# Designing a minibinder against endoribonuclease YoeB

The target is the bacterial endoribonuclease YoeB.

Target sequence: MASFLSKQAKKDAKKIASSGLKSQAQTLLEILQTNPYQPPYEKLVGNLAGYYSRRINIQHRLVYEIHEQERIVRVLRMWTHYE

Starting minibinder: NKDITFAELKKMASEFARLTEKVKETFDAGKKLSKEEIREFERGIRVFARKAREFKRGARRRGLKYSKQMRRDLRQMQLLLYVAEDLLERVLEQ

Structure prediction before any mutation:
């Protein structure tokens, strides 16, 4: 599968890389290219049906969608999650 | 000028989700949105994001503790904003 980052996700990735997490983000993107259904992930529901969320690390997550026919994973955003 | 309630925010979220779905359906069909439709969607994103921030800020001032369900709903609202923002980016690139 090919991966695309939205313009916002590219900016997000630069922020994550500058905070010392570049290799963790790259590893997750490689997982999405190899098998975007590889656990662990959250399949979103309701008005977000068709979107998925995964952890990059304990504090960072990303949201993406899978275009099966085009064999593309589109990453929409990466962000810091505070509980 | 007063703090928005969670019930009001949820109603806005439902309306915004419907608007987002309509835009996505038009985009996925390969149809272009009009300038008015784009402006309406961009304003919808801006207004909903602002109201969600106002709710959170007001809740913090009052010391409001979020229930488990409210936390899930707020997370879903944030994800809806991310989806809508990405869709707007794709629409503007056509």
């Amino acid at each position: 599968m090919a991966s695309f980052l939205s313009k916002q996700a590219k900016k997000d990735a630069k922020k994550i890389a500058s905070s010392g997490l570049k290799s963790q983000a790259q590893t997750l993107l490689e997982i999405l290219q190899t098998n975007p259904y590889q656990p662990p992930y959250e399949k979103l529901v309701g008005n977000l049906a068709g979107y998925y969320s995964r952890r990059i690390n304990i504090q960072h997550r990303l949201v993406y969608e899978i275009h099966e026919q085009e064999r593309i994973v589109r990453v929409l955003r990466m962000w810091t999650h505070y509980e | 000028n007063k703090d928005i309630t969670f019930a009001e925010l949820k109603k806005m979220a439902s309306e915004f989700a419907r608007l987002t779905e309509k835009v996505k359906e038009t985009f996925d069909a390969g149809k272009k949105l009009s300038k008015e439709e784009i402006r309406e969607f961009e304003r919808g994103i801006r207004v909903f994001a602002r109201k969600a921030r106002e709710f959170k800020r007001g809740a913090r001032r009052r010391g409001l503790k979020y229930s488990k369900q409210m936390r899930r709903d707020l997370r879903q609202m944030q994800l809806l904003l991310y989806v809508a923002e990405d869709l707007l980016e794709r629409v503007l690139e056509q």

Everything said here about structures and binding comes from computational prediction, not from measurement.

## Helix 3 and the target's charged side chains

What does Lys24Arg + Arg90Glu do to the starting binder, our first baseline?

Result: The pair is predicted to weaken binding. Binder Arg90 forms a salt bridge with target Glu65 and rests against target Arg74, despite their shared charge. Glu90 loses the bridge and only grazes Arg74, and binder Glu89 gives up its bonds to target Lys7 and Arg74. Position 24 makes little contact either way, so the charge reversal is the likelier cause.

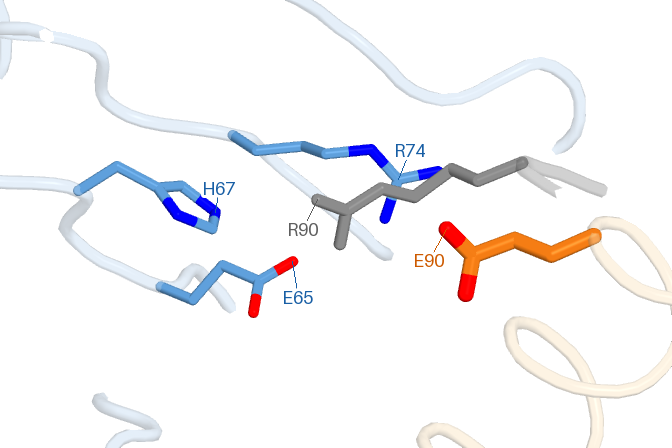
Arg90Glu near target Glu65, His67 and Arg74, with the old side chain gray, the new one orange and target residues blue. Each close-up shows one of several predicted models, with close polar atoms joined by dashes; the text goes by what most predictions agree on, which may be fewer bonds.

How does the binder fare with Glu85Gln + Asp86Tyr?

Result: This candidate ranks lower. Position 85 trades its salt bridge to target Arg77 for a hydrogen bond. Tyr86 lies against target Ser6, Glu65 and Leu76 and hydrogen-bonds to Glu65, but Asp86's bridge to target Arg74 is gone. The new contacts apparently do not repay the lost charge pairs.

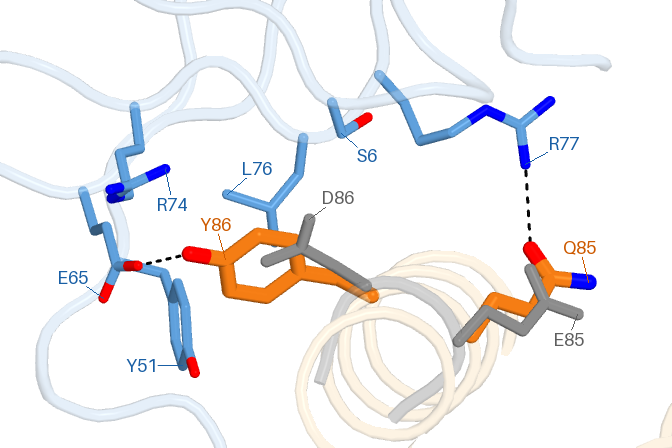
Glu85Gln and Asp86Tyr with target Ser6, Glu65, Arg74, Leu76 and Arg77.

What happens with Glu21Ala + Arg90Phe?

Result: The modelled interface deteriorates. Position 21, on helix 1, has no lasting target contact before or after. Phe90 still leans on target Arg74 but cannot pair with target Glu65, and the binder shifts. Losing that bridge is a plausible cost of both Arg90 replacements.

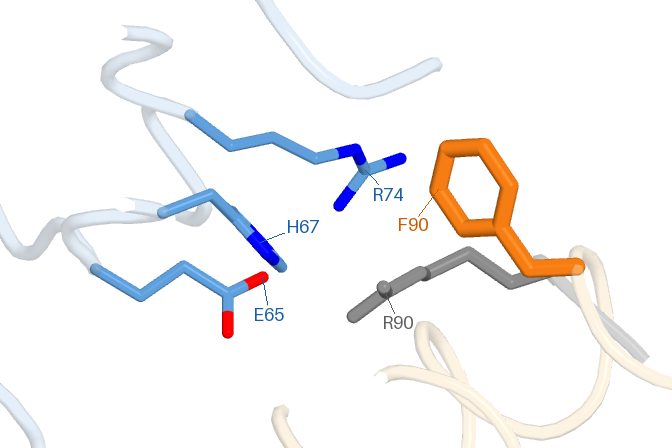
Arg90Phe beside target Glu65, His67 and Arg74.

What is the effect of Gln76Val + Asp86Ser?

Result: These substitutions are expected to hurt badly. Binder Gln76 hydrogen-bonds to the backbone of target Val45, which a valine side chain cannot do, and Val76 hardly reaches target Leu48. Ser86 stays against target Leu76 but loses the bridge to Arg74. Either loss could explain the drop.

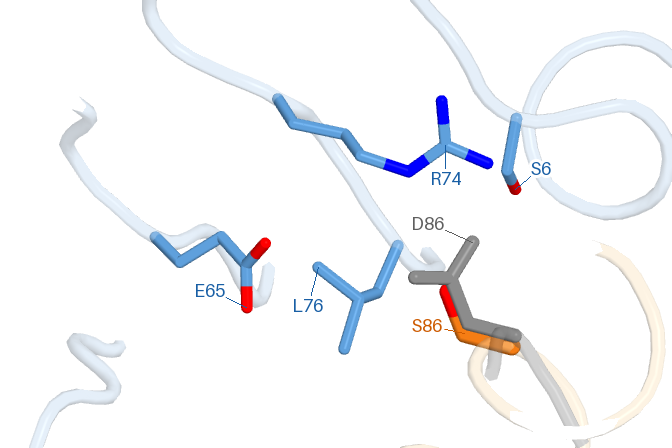
Asp86Ser among target Ser6, Glu65, Arg74 and Leu76.

## The middle and edges of the binding face

Where does Gln76Trp + Val83Phe leave the design?

Result: It ranks far lower. In the baseline, binder Gln76 bonds to the target backbone and Val83 nestles against target Tyr51 and Leu76. With both enlarged, the binder cannot be placed with confidence. Crowding is a reasonable guess, but there are no reliable new contacts to inspect.

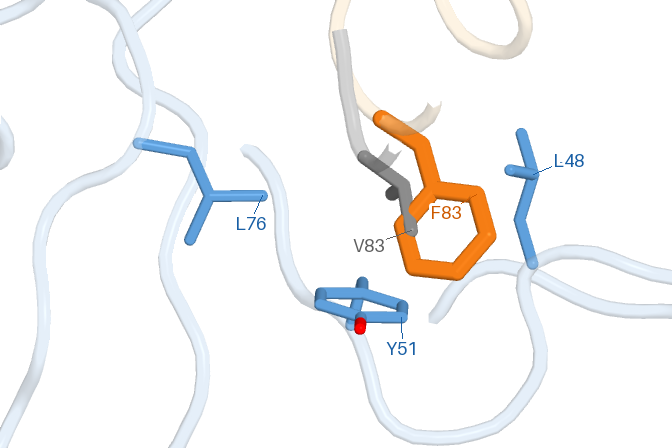
Val83Phe with target Leu48, Tyr51 and Leu76.

Does Glu21Lys + Glu89Ala change anything?

Result: Predicted binding stays about the same. Binder Glu89 touches target Lys7, hydrogen-bonds to its backbone and pairs with target Arg74. Ala89 does none of this, and position 21 still lacks a steady partner. Glu89's contacts seem dispensable here, perhaps because exposed charge pairs compete with water.

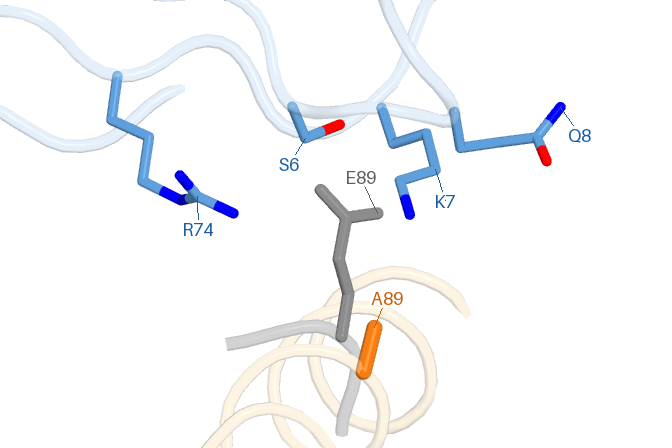
Glu89Ala near target Ser6, Lys7, Gln8 and Arg74.

What about Ser14Ala + Ala49Gly?

Result: The ranking is essentially unchanged. These positions, on binder helices 1 and 2, hold no stable contact with the target in either form, so the starting design remains the baseline.

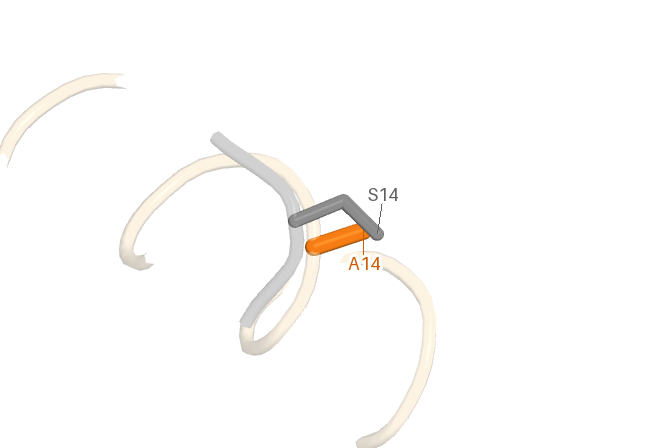
Ser14Ala, with no target residue close enough to draw.

How does Val83Tyr do on its own?

Result: It is predicted to diminish binding sharply. The binder again has no trustworthy placement, and this time one substitution is enough. Compact Val83 fits against target Tyr51 and Leu76, and the outcomes with both phenylalanine and tyrosine suggest there is no room for a ring.

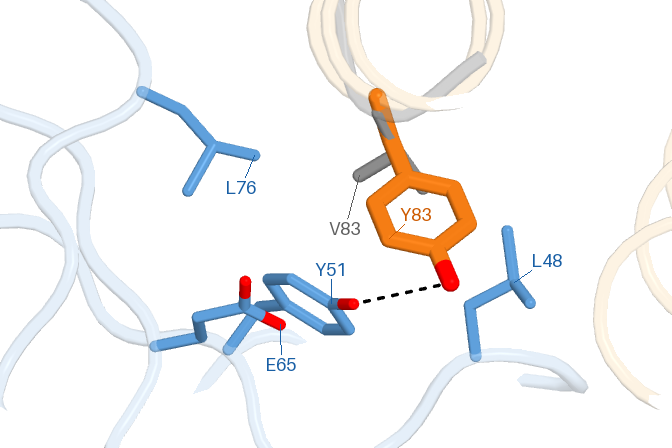
Val83Tyr among target Leu48, Tyr51, Glu65 and Leu76.

## Around target Arg77 and the flanking helices

What comes of Lys56Tyr + Tyr82Asp?

Result: The modelled interface improves, and this candidate becomes the baseline. Binder Tyr82 lies against target Val63, Arg77 and Trp79. Asp82 keeps only Arg77, but now forms a salt bridge with it. Position 56, on helix 2, has no steady target contact before or after. The new charge pair is the likelier source of the gain, although the two substitutions arrive together.

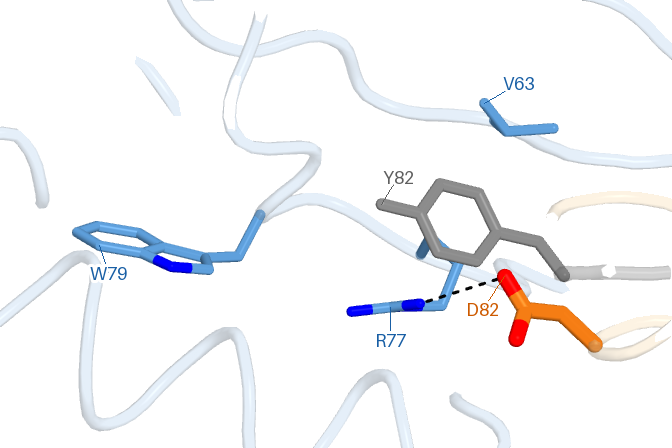
Tyr82Asp beside target Val63, Arg77 and Trp79.

Does Ala29Lys matter?

Result: It neither helps nor hurts the prediction appreciably. Neither side chain at this helix 1 position engages the target, and the baseline keeps its alanine.

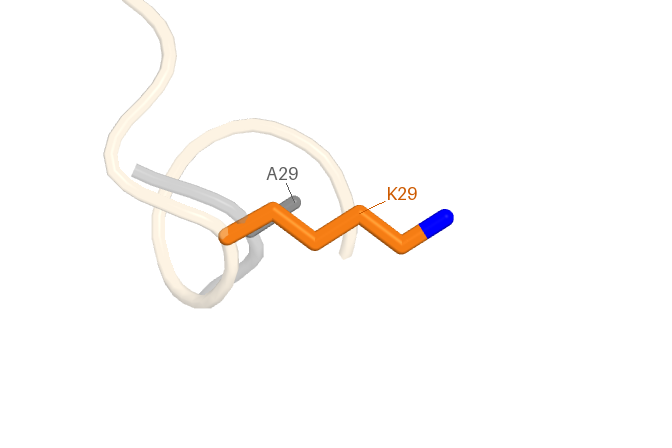
Ala29Lys, with no target residue near enough to show.

What does Ser14Ala do alone?

Result: The candidate ranks about level with the baseline. Serine and alanine both merely brush target Asn47, so the hydroxyl seems to add little. Ser14 stays.

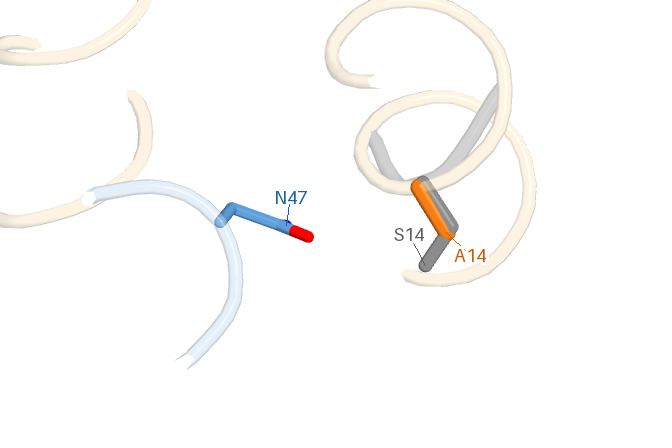
Ser14Ala next to target Asn47.

How does the interface respond to Asp82Glu?

Result: Binding is predicted to weaken greatly. Like aspartate, Glu82 rests on target Arg77 and forms a salt bridge with it, so the contacts do not explain the drop. The longer side chain might make that bridge with less favorable geometry.

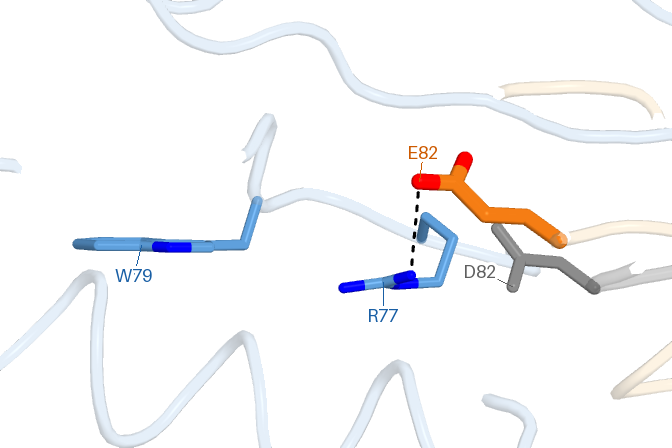
Asp82Glu with target Arg77 and Trp79.

And Ser14Ala + Asp82Tyr?

Result: This pair is expected to hurt. Tyr82 exchanges the bridge to target Arg77 for hydrogen bonds to the backbone of target Trp79 and His81. The binder shifts, and its Leu79 leaves target Val63. Since Ser14Ala alone is neutral, the loss probably comes from position 82, supporting aspartate's part in the earlier gain.

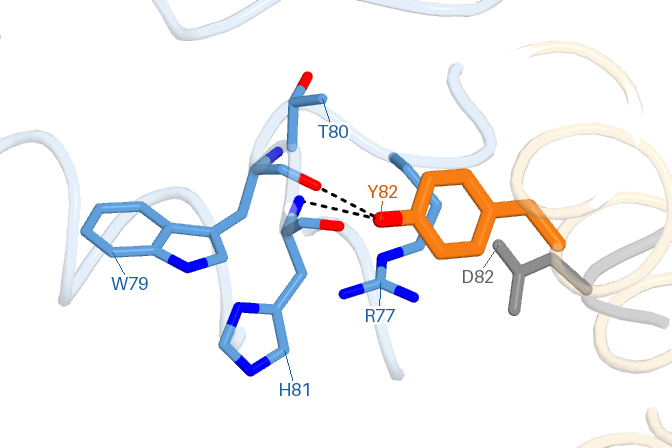
Asp82Tyr near target Arg77, Trp79, Thr80 and His81.

## The target's strand surface and its rim

What follows from Leu79Phe?

Result: It is predicted to strengthen binding and joins the baseline. Binder Leu79 touches target Leu48 and Val63, whereas Phe79 spreads across target Lys43, Leu44, Tyr51, Tyr52, Ser53 and Val63. The binder settles into a new position, with its Thr20 against target Leu48 and its Glu21 against Asn47 and Leu48. Fuller packing and the new helix 1 contacts may both contribute.

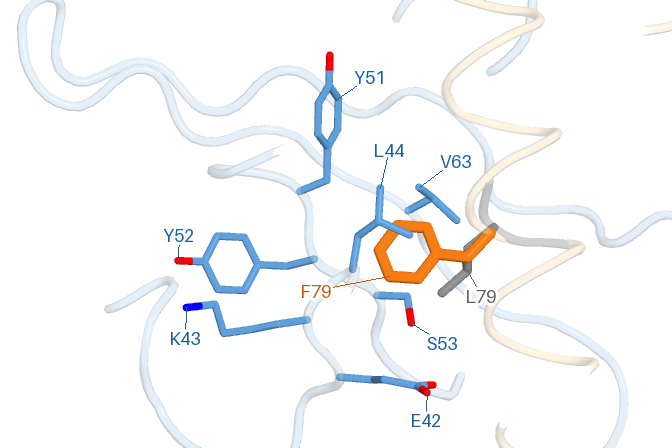
Leu79Phe, with the old binder laid onto the new pose, among target Lys43, Leu44, Tyr51, Tyr52, Ser53 and Val63.

How does Phe79Met + Glu93Asp compare?

Result: It ranks higher, and both substitutions are carried forward. Met79 sits against target Glu42, Leu44, Tyr52 and Ser53. Near the end of helix 3, Asp93 scarcely reaches target Lys7, which formed a salt bridge with Glu93. A gain despite that loss suggests that flexible methionine fits this surface better than a rigid ring, but neither substitution is tested alone.

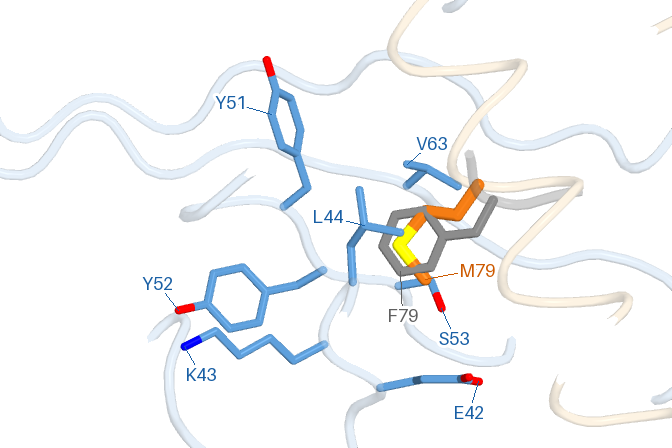
Phe79Met with target Glu42, Leu44, Tyr52, Ser53 and Val63.

What does Glu21Tyr + Asp82Tyr do here?

Result: The modelled interface holds roughly steady, and the baseline is retained. Tyr21 keeps contact with target Asn47 and Leu48 but loses Glu21's hydrogen bond to Asn47. Tyr82 again swaps the bridge to target Arg77 for backbone hydrogen bonds to Trp79 and His81. Aspartate's advantage may depend on how the binder sits, or Tyr21 may offset its loss.

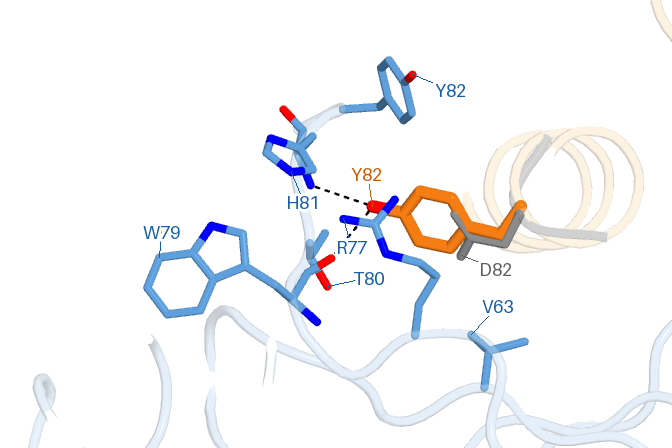
Asp82Tyr beside target Val63, Arg77, Trp79 and His81.

What is the outcome of Asp86Leu + Glu89Thr?

Result: The pair is expected to hurt severely. Both binder acids form salt bridges with target Arg74, and both bridges vanish. Leu86 keeps contact with target Leu76, Thr89 has no lasting partner, and binder Lys24 loses its bridge to target Glu65. Since removing Glu89 was tolerated earlier, Asp86 is the stronger suspect, though losing both acids may compound the cost.

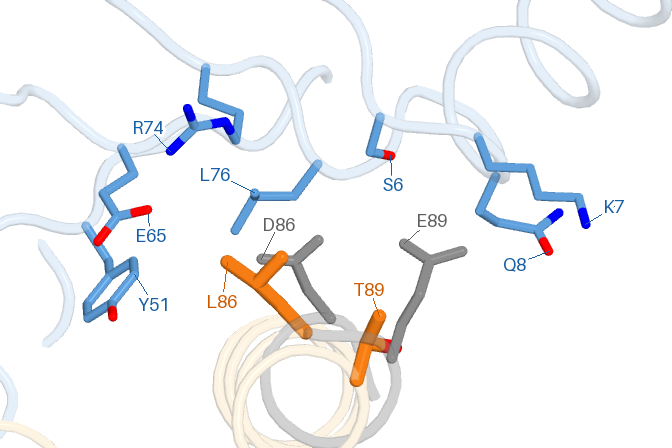
Asp86Leu and Glu89Thr with target Lys7, Glu65, Arg74 and Leu76.

## The whole interface

The best design carries Lys56Tyr + Leu79Met + Tyr82Asp + Glu93Asp. It ranks far higher than the start, and its interface is predicted with confidence.

Final sequence: NKDITFAELKKMASEFARLTEKVKETFDAGKKLSKEEIREFERGIRVFARKAREFYRGARRRGLKYSKQMRRDLRQMQMLLDVAEDLLERVLDQ

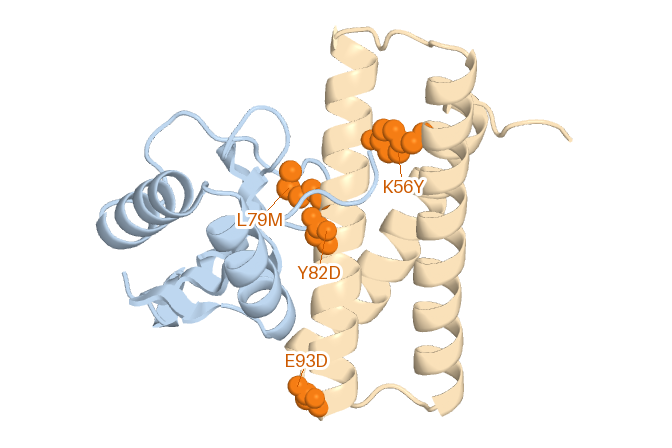
The final complex, with the target pale blue, the binder pale orange and side chains that differ from the start as orange spheres.

## What YoeB wants from a binder

The predictions favor an interface carried by helix 3, with a hydrophobic center. Binder position 79 does best with methionine against target Leu44, Tyr52 and Ser53, and phenylalanine also outranks leucine. Position 83 favors compact valine against target Tyr51, and aromatic rings there are best avoided.

Around that center, the predictions favor matched charges: binder Asp82 and Glu85 facing target Arg77, Asp86 facing Arg74, and Arg90 facing Glu65. Length matters too, since glutamate at 82 fares far worse than aspartate, while tyrosine ranks lower or level depending on context. Binder Gln76, which bonds to the target backbone at Val45, also looks worth keeping. Every candidate replacing Gln76, Glu85, Asp86 or Arg90 ranks lower, though always with a second substitution present.

In the final model, binder Thr20, Glu21 and Lys24 support the interface around target Leu48, and Tyr56 helps cradle the target's own Tyr82. The predictions are largely indifferent to the substitutions tried at binder positions 14, 29 and 49, and the salt bridges from 89 and 93 appear less important than those nearer the center.